Designing a minibinder against a NADAR domain-containing protein

Target, from Jaapia argillacea MUCL 33604: MPLPTLSQPPPTPIRFSQDSPHRSFLPNSSHRILYRDRLFPTVLHLLEAFKFLDDRDDLAEHLRMCEDVVVMNENSRRLEHLARPGWGNHVLEWMDEALYLKFTQHADLRDLLLNTGSADLVFASTTDPIWGDGPDGQGANFLGKALMRLRDRLRIEMSG

Starting 84-residue minibinder: MLTPLEIFKKGVEKYDSKIAGLLFLILYARDNGLDEDELIDIVADISDENPEYSDLLDIFLRNEESLEKFAEMASDAYEEILKE

The target site combines helical residues G88, N89, V91, L92, F142 and K145 with loop residues P129, I130, W131, D136 and Q138 to A140. The binder meets it with helices 1, 2 and 4 and the loop containing S17. All structures and binding effects described here are computed, and none is measured.

Each round mutates the baseline, the best design so far. Residues named with numbers above 84 belong to the target, and the rest to the binder.

1. What does R62E do? It is predicted to be tolerated, with no clear change, so the baseline stays. On helix 4, R62 forms a salt bridge with target D136, whereas glutamate puts like charges side by side. That the reversal matters so little suggests the bridge contributes little.

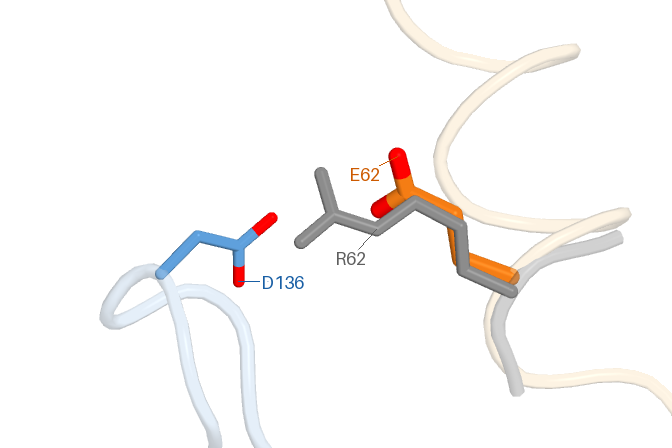
R62E beside target D136, with the old side chain gray, the new one orange and target residues blue. Throughout, dashed lines are the polar contacts of just the one model drawn; only those that persist from model to model count as bonds in the text.

2. How does L23Y/I59S/M73E fare? The set is predicted to be severely damaging and is dropped. In the baseline, L23 touches target F142, I59 touches Q138, and M73 nestles among V91, L92, I130, W131 and F142. The variant cannot be placed reliably. Burying glutamate in that nonpolar patch is a plausible cause, though no mutation is isolated.

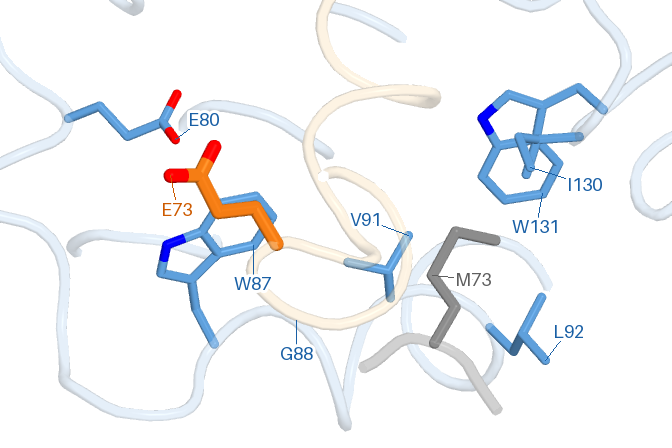
M73E laid onto the earlier pose, near target V91, L92, I130 and W131.

3. What follows from Y15E/R62K/S75G? This combination is predicted to be damaging, and the baseline stands. E15 keeps tyrosine's contact with target F142 but trades packing on K145 for a salt bridge. K62 still pairs with D136 and adds P135, while G75 gives up a glancing contact with N89. Elsewhere, contacts come and go, with L23 leaving F142. Losing the aromatic ring or loosening helix 4 with glycine may outweigh the gains.

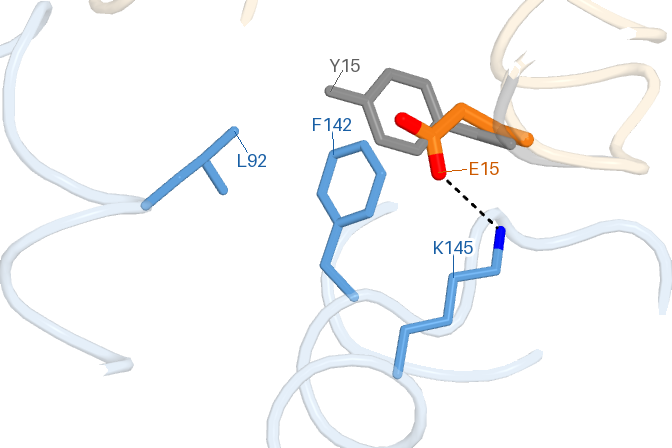
Y15E with target L92, F142 and K145.

4. What happens with L23F/F70I/M73L? It is predicted to be highly damaging and is not kept. The original side chains cover the target's nonpolar patch, with L23 on F142, F70 on I130 and M73 touching both. No dependable binding arrangement emerges for the variant. All the replacements are hydrophobic, so shape probably matters as well as greasiness.

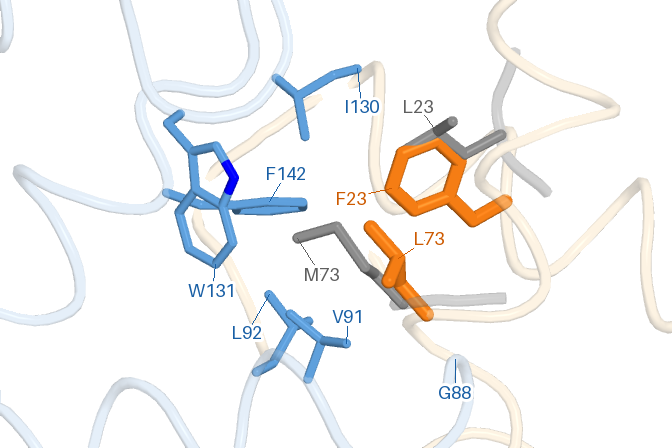
M73L and L23F with target V91, L92, I130, W131 and F142.

5. Where does Y15Q/K18A/E72R lead? Predicted to be severely damaging, it is set aside. Baseline Y15 lies against target F142 and K145, K18 grazes Q138, and E72 hydrogen-bonds to the G88 backbone. The variant's placement is uncertain, so lost tyrosine packing is only one possible explanation.

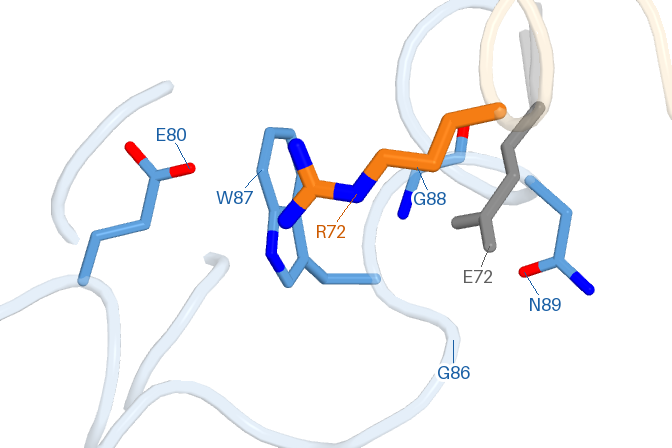
E72R overlaid on the earlier pose, near target W87, G88 and N89.

6. What is the effect of E72Q? The mutation is predicted to be advantageous and enters the baseline. Glutamine still rests against target G88, although the hydrogen bond to its backbone disappears. A neutral side chain of similar size may be easier to shield from water here, but the contacts alone do not explain the gain.

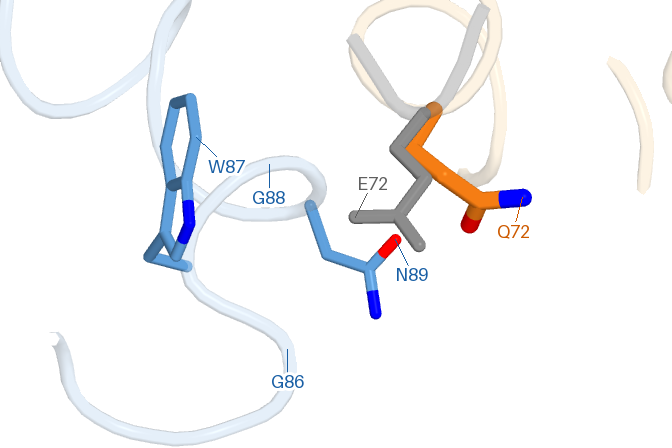
E72Q with target G86, W87, G88 and N89.

7. How does I19L compare? It is predicted to be strongly damaging, so isoleucine stays. On helix 2, I19 fits against target P129, Q138 and G139, with a hydrogen bond between its backbone and that of Q138. Leucine loses the Q138 contacts, and nearby S17 loses hydrogen bonds to the G139 and A140 backbones. Moving the side chain's branch point seems to disturb the fit along this loop.

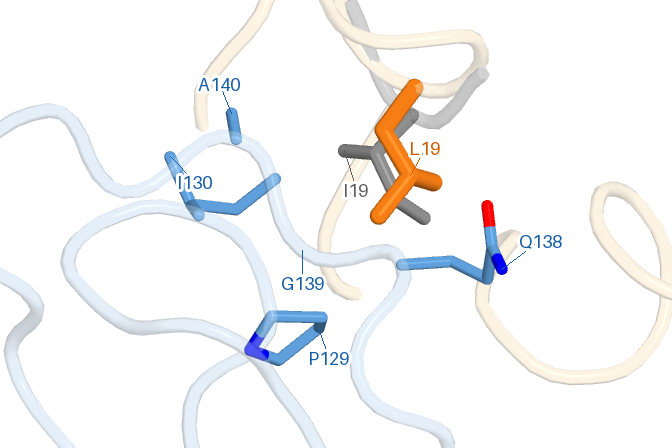
I19L with target P129, I130 and Q138 to A140.

8. What about L23M? Methionine is predicted to be tolerated, making no real difference, and the baseline keeps leucine. Both side chains reach from helix 2 to target F142, which suggests that either can supply this nonpolar contact.

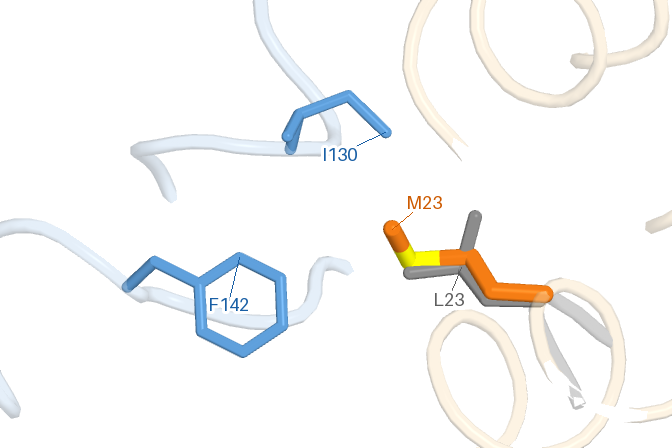
L23M with target I130 and F142.

9. What does I7V/N63S/A74L bring? Together these are predicted to be advantageous, and all join Q72 in the baseline. L74 reaches target F142, where alanine makes no lasting contact. S63 only brushes P129, which asparagine packs against, and position 7 stays off the interface. I19 gains A140 and L23 gains I130, although S17 loses hydrogen bonds and Y15 its packing on K145. Broader nonpolar packing may explain the benefit, but no single mutation can claim it.

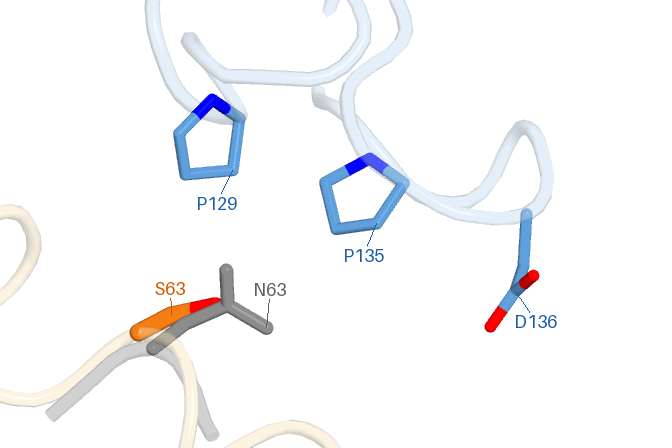
N63S with target P129, P135 and D136.

10. How does I19L fare on this baseline? It is predicted to be damaging, though less so than before, and is left out. Leucine retains target P129 and G139 but misses A140, while L23 loses I130. Isoleucine's shape appears to suit the loop better in both backgrounds.

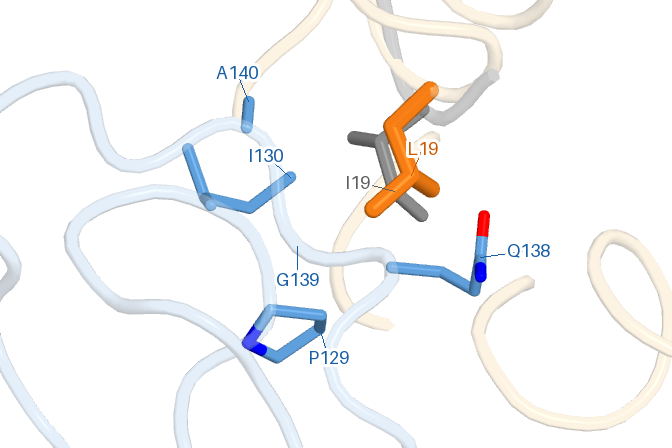
I19L beside target P129, I130, G139 and A140.

11. What comes of I59H/S66R/F70I? These helix 4 mutations are predicted to be severely damaging and are discarded. In the baseline, I59 meets target Q138, S66 meets P129 and I130, and F70 meets I130 and W131. The variant has no trustworthy pose. Crowding by arginine or loss of the aromatic ring could be responsible.

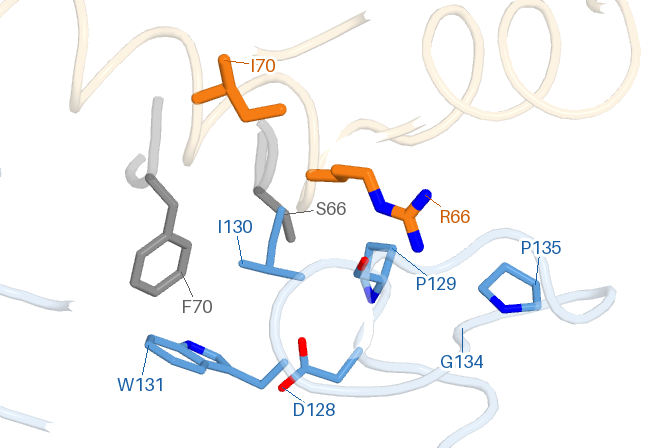
F70I and S66R laid onto the earlier pose, near target P129, I130 and W131.

12. How does the design respond to S17F/I19V/Q72H? The trio is predicted to be highly damaging, leaving the baseline in place. F17 adds target G139 to its A140 contact, V19 keeps only P129, and H72 trades G88 and a hydrogen bond to N89 for W87. The binder shifts, and both Y15 and L23 leave F142. A new salt bridge from K18 to D136 apparently cannot compensate.

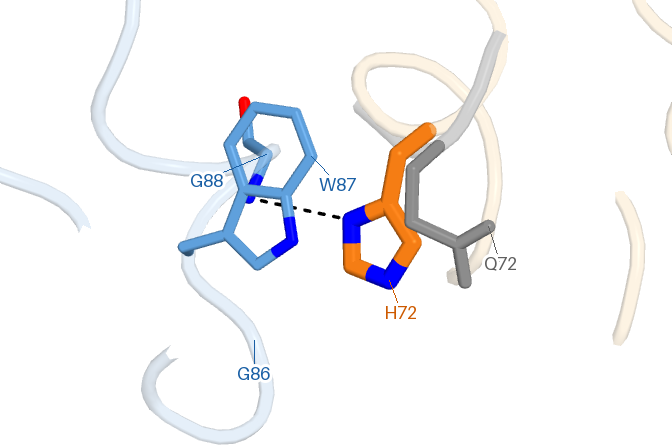
Q72H near target G86, W87 and G88, with the old binder laid onto the new pose.

13. What does S63D do? Aspartate is predicted to be severely damaging, so serine remains. S63 only skims target P129, and the variant cannot be positioned with confidence. Since earlier baselines accommodate the similarly sized asparagine, charge is the likelier problem, perhaps through repulsion from target D136.

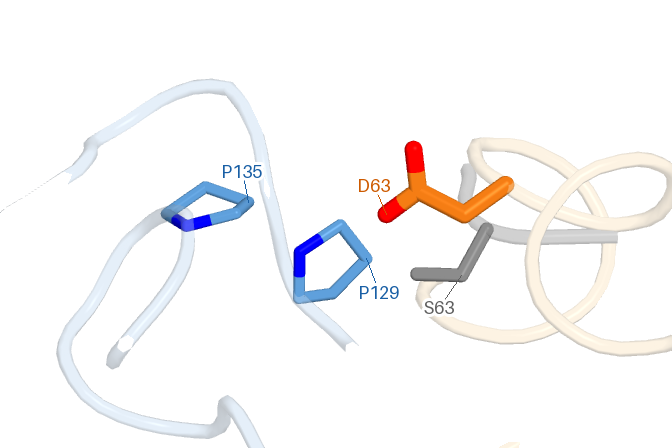
S63D overlaid on the earlier pose, near target P129 and P135.

14. What is the result of I19N? It is predicted to be strongly damaging and is not adopted. Asparagine hydrogen-bonds to the target's Q138 backbone, as does S17, but isoleucine's packing on P129 and A140 is gone. The added polar contacts seem a poor substitute for that nonpolar fit.

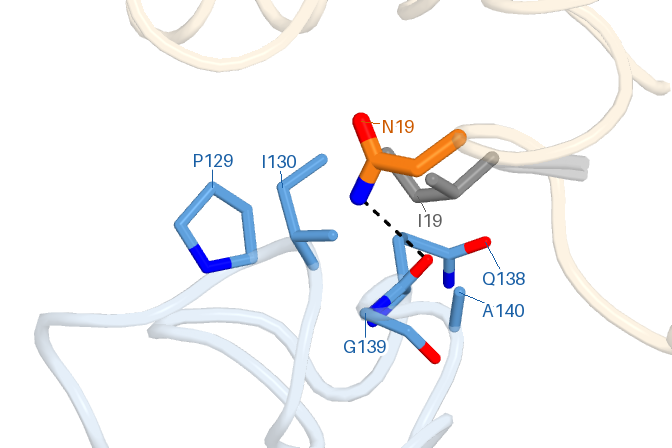
I19N with target P129 and Q138 to A140.

15. How does A20D turn out? This helix 2 mutation is predicted to be severely damaging, and alanine is retained. A20 lightly touches target F142, while the variant yields no reliable pose. A larger, charged group probably lacks both room and water beside that ring.

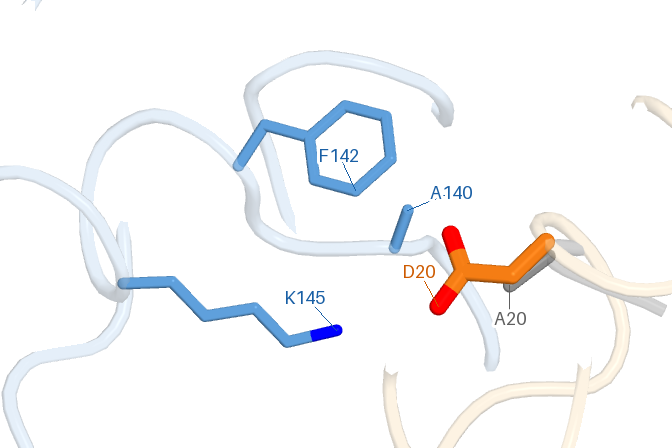
A20D with target A140, F142 and K145.

16. What happens with I19M/L67A/L74F? The combination is predicted to be highly damaging and is dropped. M19 exchanges target P129 and G139 for I130, position 67 still only grazes I130, and F74 adds L92 to its F142 contact. Despite some other gains, L23 loses F142, S66 loses I130 and F70 loses W131. The new side chains may disrupt their neighbors' packing.

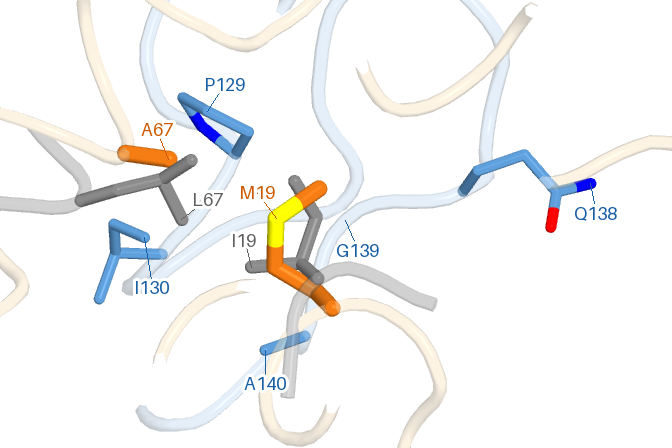
I19M and L67A with target P129, I130, G139 and A140.

17. What does R62M change? It is predicted to be tolerated, about level with the baseline, which stays. Methionine replaces the salt bridge to target D136 with packing on P135. As with R62E, the bridge appears dispensable.

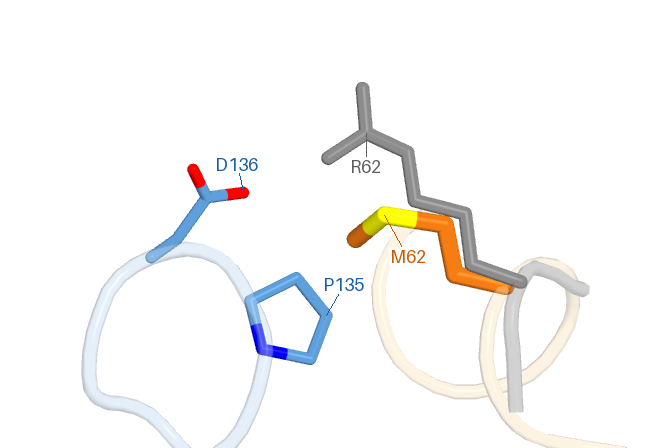
R62M with target P135 and D136.

The best design carries I7V/N63S/E72Q/A74L and is predicted to be far better than the start, with a confidently modelled interface. Its sequence is: MLTPLEVFKKGVEKYDSKIAGLLFLILYARDNGLDEDELIDIVADISDENPEYSDLLDIFLRSEESLEKFAQMLSDAYEEILKE

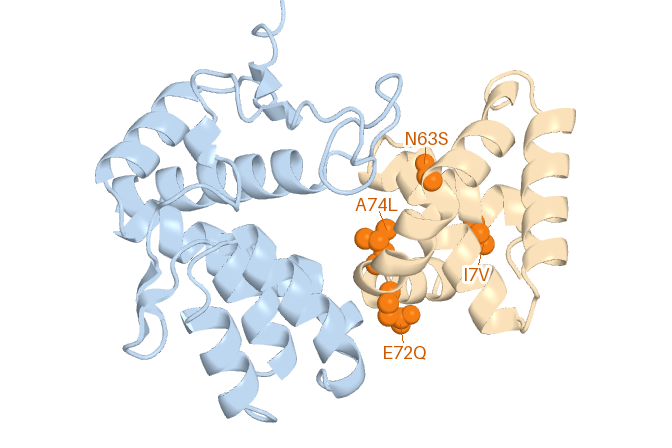
The final complex, with the target pale blue, the binder pale orange and side chains that differ from the start as orange spheres.

The predictions favor a binder that covers the target's V91, L92, I130, W131 and F142 with well-fitted hydrophobic side chains. Binder M73 sits centrally, supported by aromatic Y15 and F70, leucine at 74, and leucine or methionine at 23, although only position 23 among these is tested alone. Against the target loop residues P129, G139 and A140, they favor isoleucine at 19 over leucine or asparagine.

Around that core, the predictions prefer neutral glutamine to glutamate at binder position 72, beside target G88 and N89, along with small, uncharged residues at 20 and 63. Position 62 accepts varied chemistry. They argue against aspartate at 20 or 63, and against giving up close nonpolar packing merely to add a hydrogen bond or salt bridge.